Client: The target is an FCP1 homology domain-containing protein from Desulfomicrobium baculatum, possibly just one domain of it.

Target sequence: MIDRMDVIALDLEGTLISDAESQRPRPGLRKFLVACKKMAGRVVMFTAVKEDRFRAVARSLVNRRYVPPWFENMEYISWSGFKKDLRFIPRANPELAVLVDDYPDFVLSEQVHRWIKVESFQSPYSCYDTELSRVLKILEQMNE

My starting minibinder: QRFTPEDLALLRSIRGLIEEAEAAKKSGDEEEIRRAKNELENYDSDSKQEYKLVLMVYRKYFGV

Predicted complex (target, then binder):
Amino acid sequence: MIDRMDVIALDLEGTLISDAESQRPRPGLRKFLVACKKMAGRVVMFTAVKEDRFRAVARSLVNRRYVPPWFENMEYISWSGFKKDLRFIPRANPELAVLVDDYPDFVLSEQVHRWIKVESFQSPYSCYDTELSRVLKILEQMNE
Amino acid sequence: QRFTPEDLALLRSIRGLIEEAEAAKKSGDEEEIRRAKNELENYDSDSKQEYKLVLMVYRKYFGV
Repeated sequence: MIDRMDVIALDLEGTLISDAESQRPRPGLRKFLVACKKMAGRVVMFTAVKEDRFRAVARSLVNRRYVPPWFENMEYISWSGFKKDLRFIPRANPELAVLVDDYPDFVLSEQVHRWIKVESFQSPYSCYDTELSRVLKILEQMNE
Repeated sequence: QRFTPEDLALLRSIRGLIEEAEAAKKSGDEEEIRRAKNELENYDSDSKQEYKLVLMVYRKYFGV
């Protein structure tokens, strides 16, 4: 089977959690992350939150059992400018990477075909939110 | 919401960058415009909300 996806690049705020301050986990977060890790060779953090702050947030989420232990030590992508250009991911083919992100203005226009749009996770935070399940199905379809 | 106390603190911290961007645009000097763009693009944000505010400034003076 040919793997269509080498890298899953994950946004943090509005996608997996509410924001770095409130740190509310989106429903289904742990299951989503476990599934992503089985599906792709690399699952990386592509966020506007600085690495040190991300690591602290991730450690809190691990301690609260909302994410797998590897989340705290996952690869963090250094980037600059206003676009989450998949070419910032070292040693990766941008055509075999996907960006999971709720904010369209981060998406480079020539990479929209590699973007999975997520509805933003924001107040009021519904415990019935199923968006991560929807995204996982799209990722599974792309991986076929 | 729209603007938190943290958003207002950020706007104050980047006011110099905003003023330089405005001045550069008014001048029409390509080197001043390039420098002001680079300073906004290289601003070291620490949240999506912070990033959005800096991008809003960039768009206001230079942008698409």

Where does it sit?

Consultant: Mostly against target loops, with acidic Asp11, Glu13, Asp101 and Asp102, the stretch from Ala48 to Lys50, and aromatic Phe82 and Tyr103. Target helices add Arg53, Asp105 and Phe106. All structures and outcomes here are computed predictions, untested by experiment.

Client: Binder Ser45, in a loop, grazes target Ala48 and Lys50. Is serine 45 to glutamate worth it?

Consultant: Probably not; binding is predicted to fall. The mutant has no reliable placement, so the reason is uncertain, though this loop position may suit serine's small polar side chain.

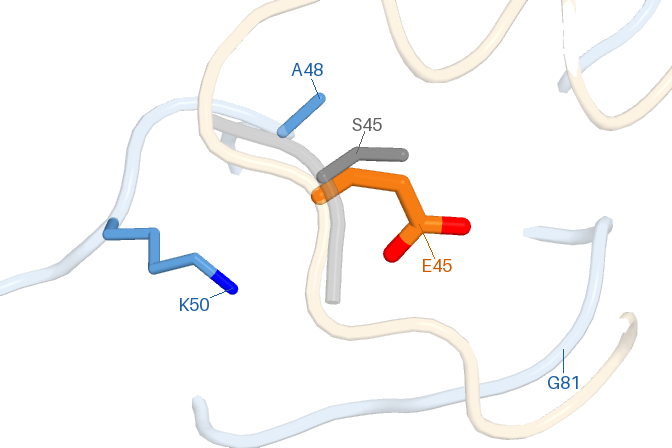
Serine 45 to glutamate near target Ala48, Lys50 and Gly81, with the old side chain gray, the new one orange and target residues blue. The close-ups each come from a single predicted structure, whose polar contacts are dashed; the text goes by what most predictions agree on, which may be fewer bonds.

Client: Next along the loop, Ser47 shares a backbone hydrogen bond with target Ala48. Would serine 47 to proline compromise the hold?

Consultant: Yes, likely, and the docking becomes uncertain. Proline restricts the backbone and lacks an amide hydrogen, either of which could disturb this loop.

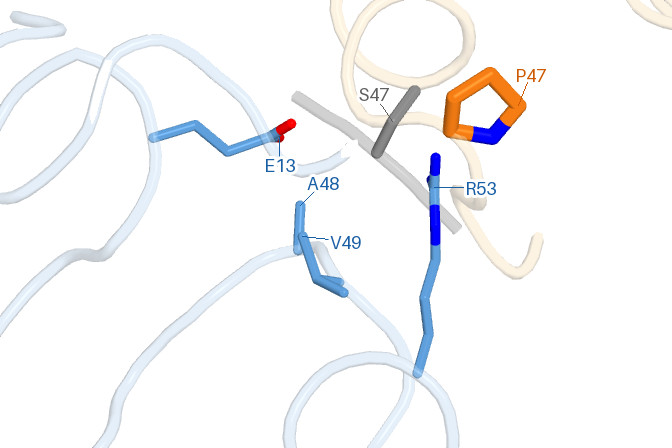
Serine 47 to proline, overlaid on the parent pose, near target Glu13, Ala48, Val49 and Arg53.

Client: In the binder's third helix, Lys48 forms salt bridges with target Asp11, Asp101 and Asp102, hydrogen-bonds with Glu13, and lies against Tyr103 and Phe106. Binder Arg59 pairs with target Asp105. True or false: lysine 48 to isoleucine with arginine 59 to histidine strengthens binding.

Consultant: False; predicted binding weakens, with no dependable pose. Both replacements remove positive charge facing acidic residues, so either could be responsible.

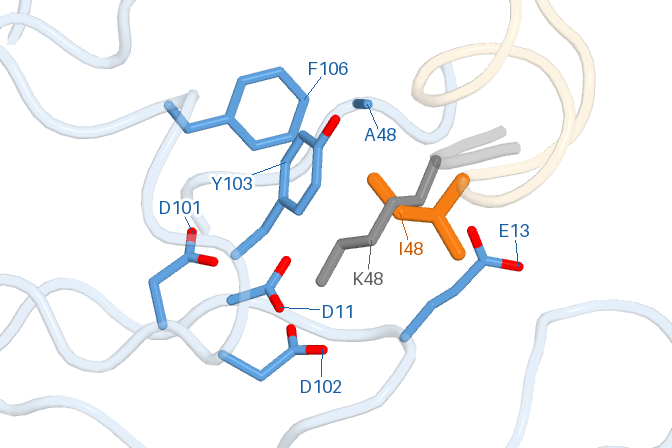
Lysine 48 to isoleucine among target Asp11, Glu13, Asp101 and Asp102.

Client: Binder Leu40, in the second helix, brushes target Phe82. Is leucine 40 to tryptophan worthwhile, alongside serine 45 to threonine and lysine 48 to glutamate?

Consultant: Probably not; binding is expected to drop, and the pose is unresolved. Glutamate facing the target's acidic cluster should be repelled, but the other replacements may contribute.

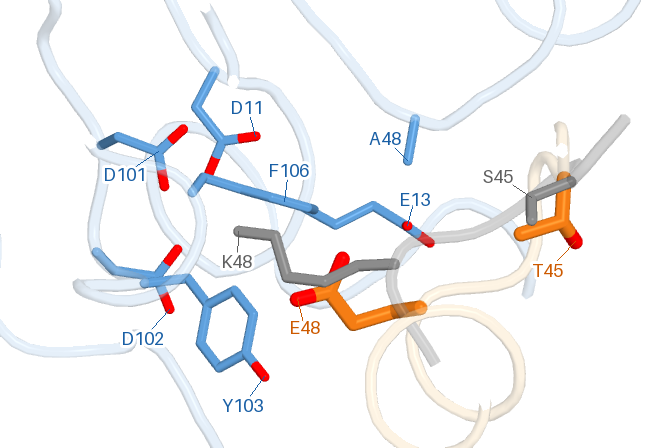
Lysine 48 to glutamate and serine 45 to threonine, overlaid on the parent pose, near target Asp11, Glu13 and Asp102.

Client: Would leucine 40 to isoleucine alone compromise the hold?

Consultant: Yes, likely; no convincing pose emerges. So slight a contact with target Phe82 doesn't explain that. Isoleucine's branching near the backbone may suit the helix less well.

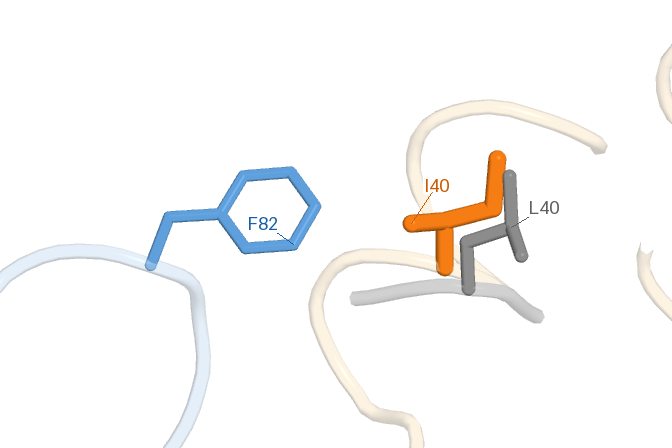
Leucine 40 to isoleucine beside target Phe82.

Client: Binder loop residue Asp46 rests against target Lys50 and Arg53, hydrogen-bonding with both. True or false: aspartate 46 to asparagine strengthens binding.

Consultant: True, predicted binding improves, and this becomes the parent sequence. Asn46 still hydrogen-bonds with both, and binder Ser45 gains a backbone hydrogen bond with target Lys50. The neutral amide may seat the loop better, outweighing lost salt bridges from binder Asp44 to target Lys50 and binder Lys48 to target Asp101.

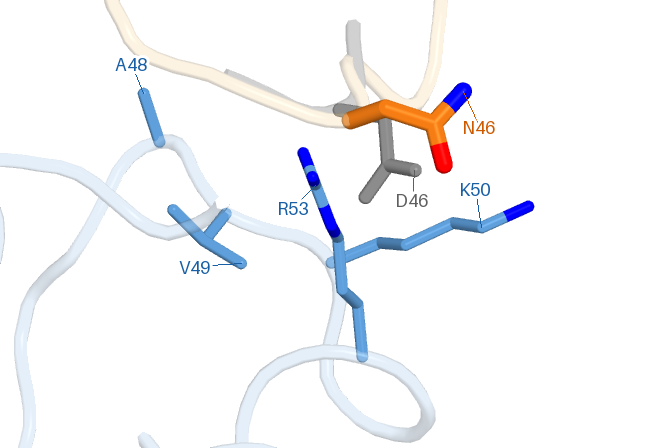
Aspartate 46 to asparagine beside target Lys50 and Arg53.

Client: With Ser45 now bonded to target Lys50, is serine 45 to valine worth it?

Consultant: Probably not; predicted binding falls sharply, without a trustworthy pose. Branched, nonpolar valine may disfavor the loop shape behind that bond.

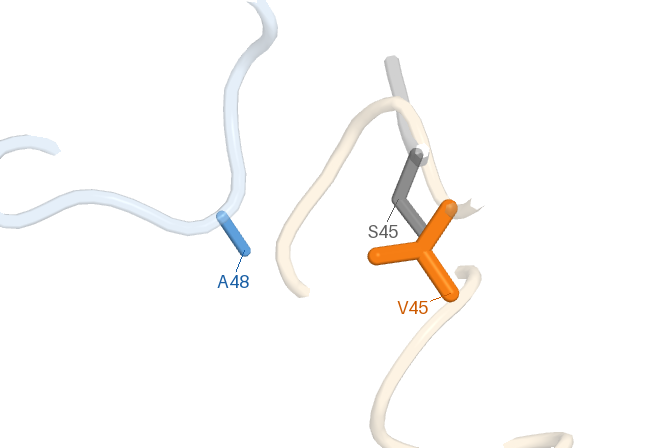
Serine 45 to valine near target Ala48.

Client: Binder Tyr58, on the third helix, leans on target Phe82. Would tyrosine 58 to tryptophan, with serine 45 to tryptophan and lysine 48 to asparagine, compromise the hold?

Consultant: Yes, probably severely, and the placement is unclear. Asparagine lacks lysine's reach and charge for target Asp11 and Asp102, while the tryptophans add bulk. Their effects can't be separated.

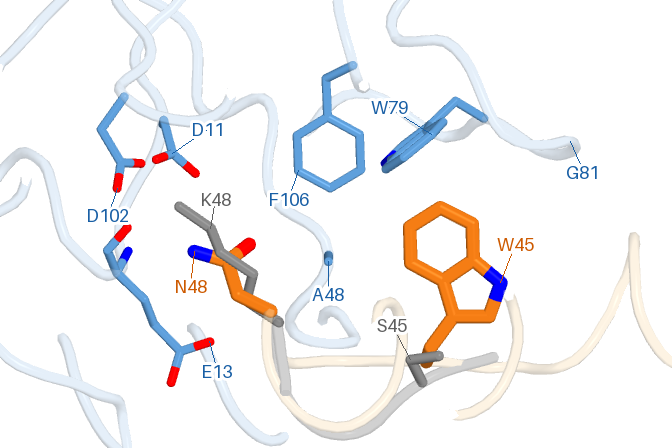
Lysine 48 to asparagine and serine 45 to tryptophan, overlaid on the parent pose, near target Asp11, Glu13, Ala48 and Asp102.

Client: Binder Glu41 makes a backbone hydrogen bond with target Gly81 and, like Leu40 and Tyr58, meets target Phe82. True or false: leucine 40, glutamate 41 and tyrosine 58, each to phenylalanine, strengthen binding.

Consultant: False; computed binding weakens. Those contacts persist and Phe41 adds packing against Gly81, but binder Asn46 loses a hydrogen bond to target Lys50. Extra rings apparently bring no net benefit here.

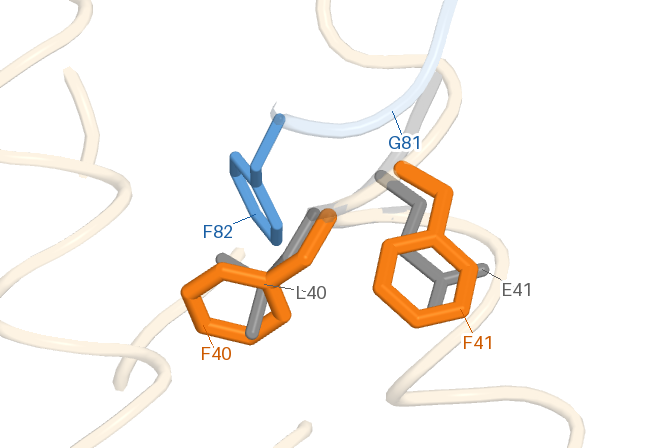
Glutamate 41 to phenylalanine and leucine 40 to phenylalanine near target Gly81 and Phe82.

Client: Arg59 still pairs with target Asp105. Is arginine 59 to tyrosine worth it?

Consultant: Probably not; binding is predicted to decline. Tyr59 finds no lasting partner, and binder Asn46 again loses its bond to target Lys50. The charge pair with Asp105 seems useful.

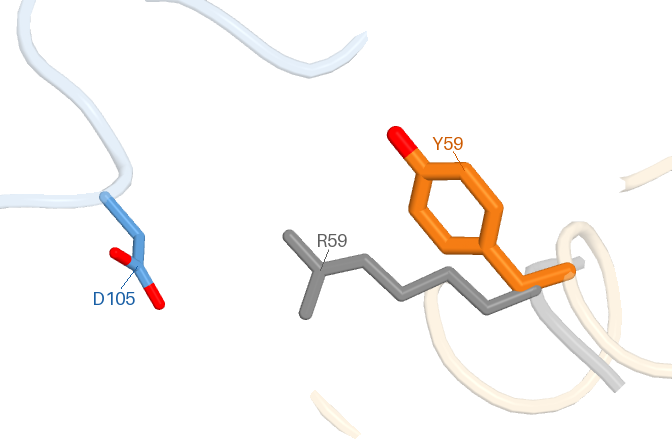
Arginine 59 to tyrosine near target Asp105.

Client: Binder Asp44 touches target Lys50 from the loop. Helical Tyr51 lies against target Ala48, Trp79, Phe82 and Phe106, hydrogen-bonding to the backbone of Gly81 and Phe82. Would aspartate 44 to leucine, tyrosine 51 to phenylalanine and tyrosine 58 to isoleucine compromise the hold?

Consultant: Yes, a large loss is predicted, with no settled pose. Perhaps leucine suits Lys50 poorly, Phe51 keeps bulk without hydrogen bonding, or Ile58 covers Phe82 less well; none is isolated.

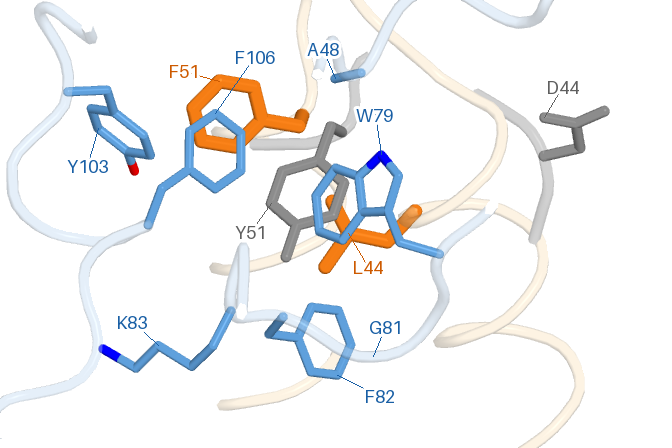
Tyrosine 51 to phenylalanine and aspartate 44 to leucine, overlaid on the parent pose, near target Trp79, Gly81, Phe82 and Phe106.

Client: On the third helix, Lys52 contacts target Tyr103 and Leu55 contacts target Phe82. True or false: lysine 52 to isoleucine, leucine 55 to methionine and leucine 40 to methionine strengthen binding.

Consultant: True, by a large predicted margin, making this the parent sequence. Each keeps its partner, and binder Lys48 regains contact with Tyr103. Binder Glu41 shifts its packing from Phe82 to target Gly81, while binder Arg59 nears the like-charged target Lys83. Nonpolar isoleucine and flexible methionine plausibly fit the aromatic surface better, but credit belongs to the set.

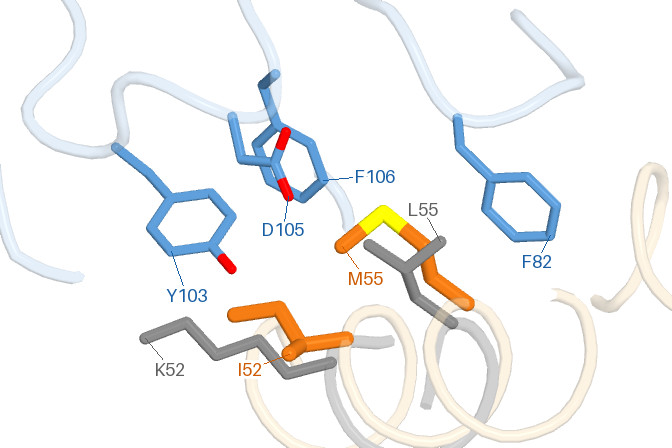
Leucine 55 to methionine and lysine 52 to isoleucine near target Phe82, Tyr103 and Phe106.

Client: Glu41 now sits against target Gly81. Is glutamate 41 to aspartate worth it?

Consultant: Probably not; predicted binding drops. Asp41 keeps the backbone bond and packing, though binder Lys48 slips off target Tyr103. Aspartate's poorer helix preference may matter.

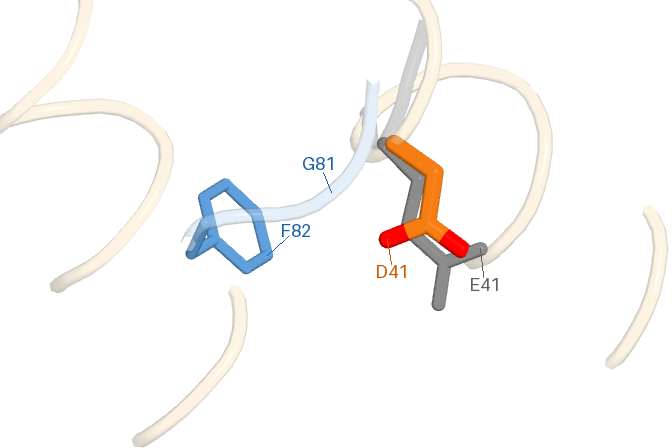
Glutamate 41 to aspartate beside target Gly81 and Phe82.

Client: Ser47 now only skims target Glu13, Ala48, Val49 and Arg53. Would serine 47 to valine compromise the hold?

Consultant: Yes, likely by a lot, leaving the docking in doubt. Serine may matter for shaping the entrance to the third helix, a job valine does poorly.

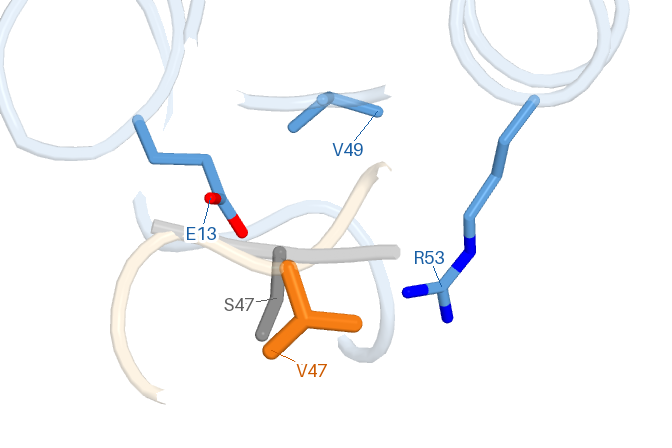
Serine 47 to valine, overlaid on the parent pose, near target Glu13, Val49 and Arg53.

Client: Asn46 bonds with target Lys50 and Arg53, and Ile52 meets target Tyr103. True or false: asparagine 46 to glycine, serine 47 to glycine and isoleucine 52 to phenylalanine strengthen binding.

Consultant: False; modelled binding is far weaker, with no credible pose. Adjacent glycines could slacken the loop, although the larger Phe52 might also interfere.

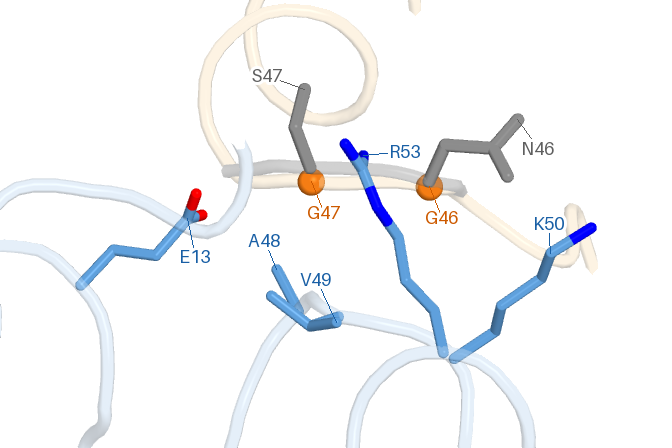
Asparagine 46 to glycine and serine 47 to glycine near target Ala48, Lys50 and Arg53.

Client: Ser45 still bonds to target Lys50, and Tyr58 touches target Phe82. Are serine 45 to glycine, serine 47 to aspartate and tyrosine 58 to phenylalanine worth it?

Consultant: Probably not; a steep fall is predicted. Binder Asp47 and Asp44 gain salt bridges with target Arg53 and Lys50 respectively, and Phe58 stays on Phe82. But Gly45 loses the backbone bond and binder Tyr51 leaves Phe82. Loop geometry may count for more than added charge pairs.

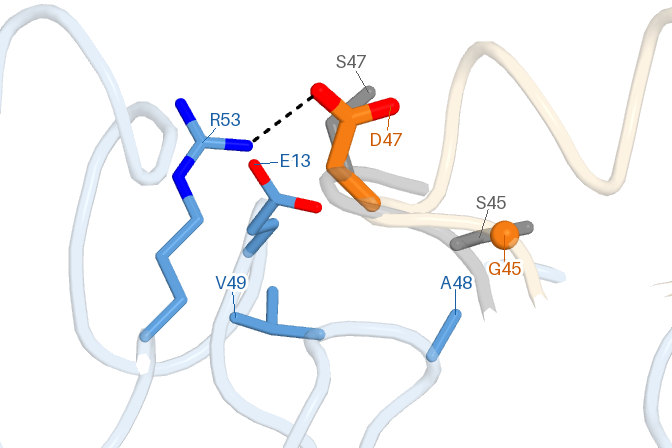
Serine 47 to aspartate and serine 45 to glycine near target Glu13, Ala48, Val49 and Arg53.

Client: Asp44 touches target Lys50, while Tyr51 contacts target Ala48, Trp79, Gly81, Phe82 and Phe106. Would aspartate 44 to glutamine with tyrosine 51 to alanine compromise the hold?

Consultant: Unlikely; the hold is predicted to tighten, so this becomes the parent sequence. Gln44 stays on Lys50, and Ala51 only grazes Ala48 and Phe106. Binder Glu41 regains Phe82 and Met55 reaches target Asp105, though binder Lys48 leaves target Tyr103. Removing the ring may let neighbors settle, or glutamine may supply the gain.

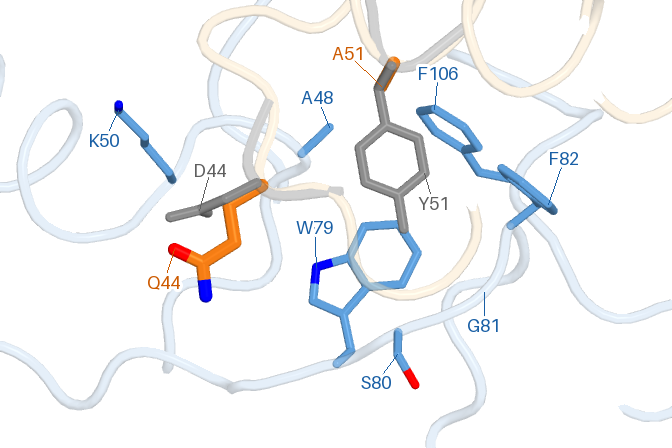
Tyrosine 51 to alanine and aspartate 44 to glutamine near target Ala48, Lys50, Phe82 and Phe106.

Client: Binder Glu32, in the second helix, has no persistent target contact. True or false: glutamate 32 to arginine strengthens binding.

Consultant: False; predicted binding is essentially unchanged, so the parent sequence stays. Binder Met55 picks up target Phe106, but Arg32 also finds no partner, presumably lying too far away.

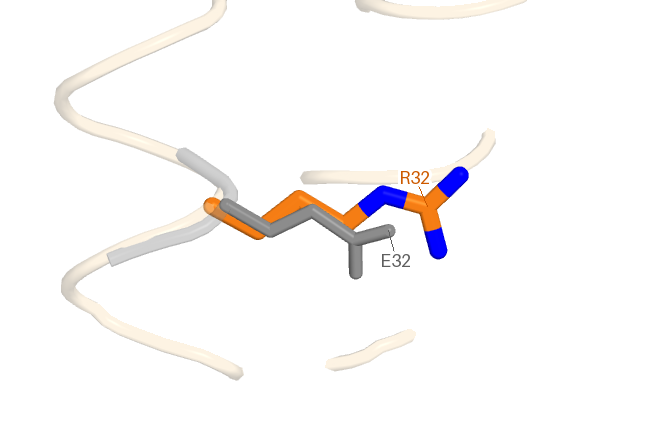
Glutamate 32 to arginine, with no target residue close enough to draw.

Client: Which design comes out best?

Consultant: The one carrying Met40, Gln44, Asn46, Ala51, Ile52 and Met55. Its modelled interface is confident, and its predicted binding far exceeds the starting design's.

Its sequence: QRFTPEDLALLRSIRGLIEEAEAAKKSGDEEEIRRAKNEMENYQSNSKQEAILVMMVYRKYFGV

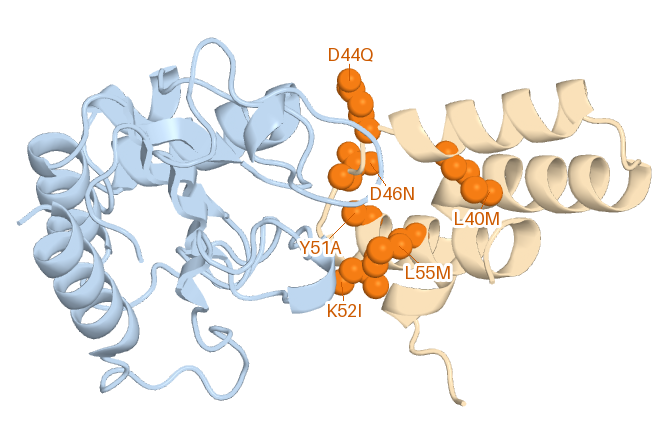
The final complex, target pale blue and binder pale orange, with side chains changed from the start as orange spheres.

Client: So what does this target want?

Consultant: The predictions favor positive charge facing its acids: binder Lys48 at target Asp102 and Glu13, although that lysine is never replaced alone, and binder Arg59 at target Asp105. Along target Lys50 and Arg53, they favor a neutral, polar binder loop of Gln44, Ser45, Asn46 and Ser47, held largely by hydrogen bonds.

Target Phe82 and Tyr103 suit nonpolar packing from binder Ile52, Val54, Met55 and Tyr58, with binder Glu41 bonded to target Gly81's backbone. Binder position 51 can be small, at least alongside Gln44.

The predictions argue against replacing either loop serine, removing those positive charges, putting isoleucine at binder position 40, shortening Glu41, or crowding aromatic rings around target Phe82.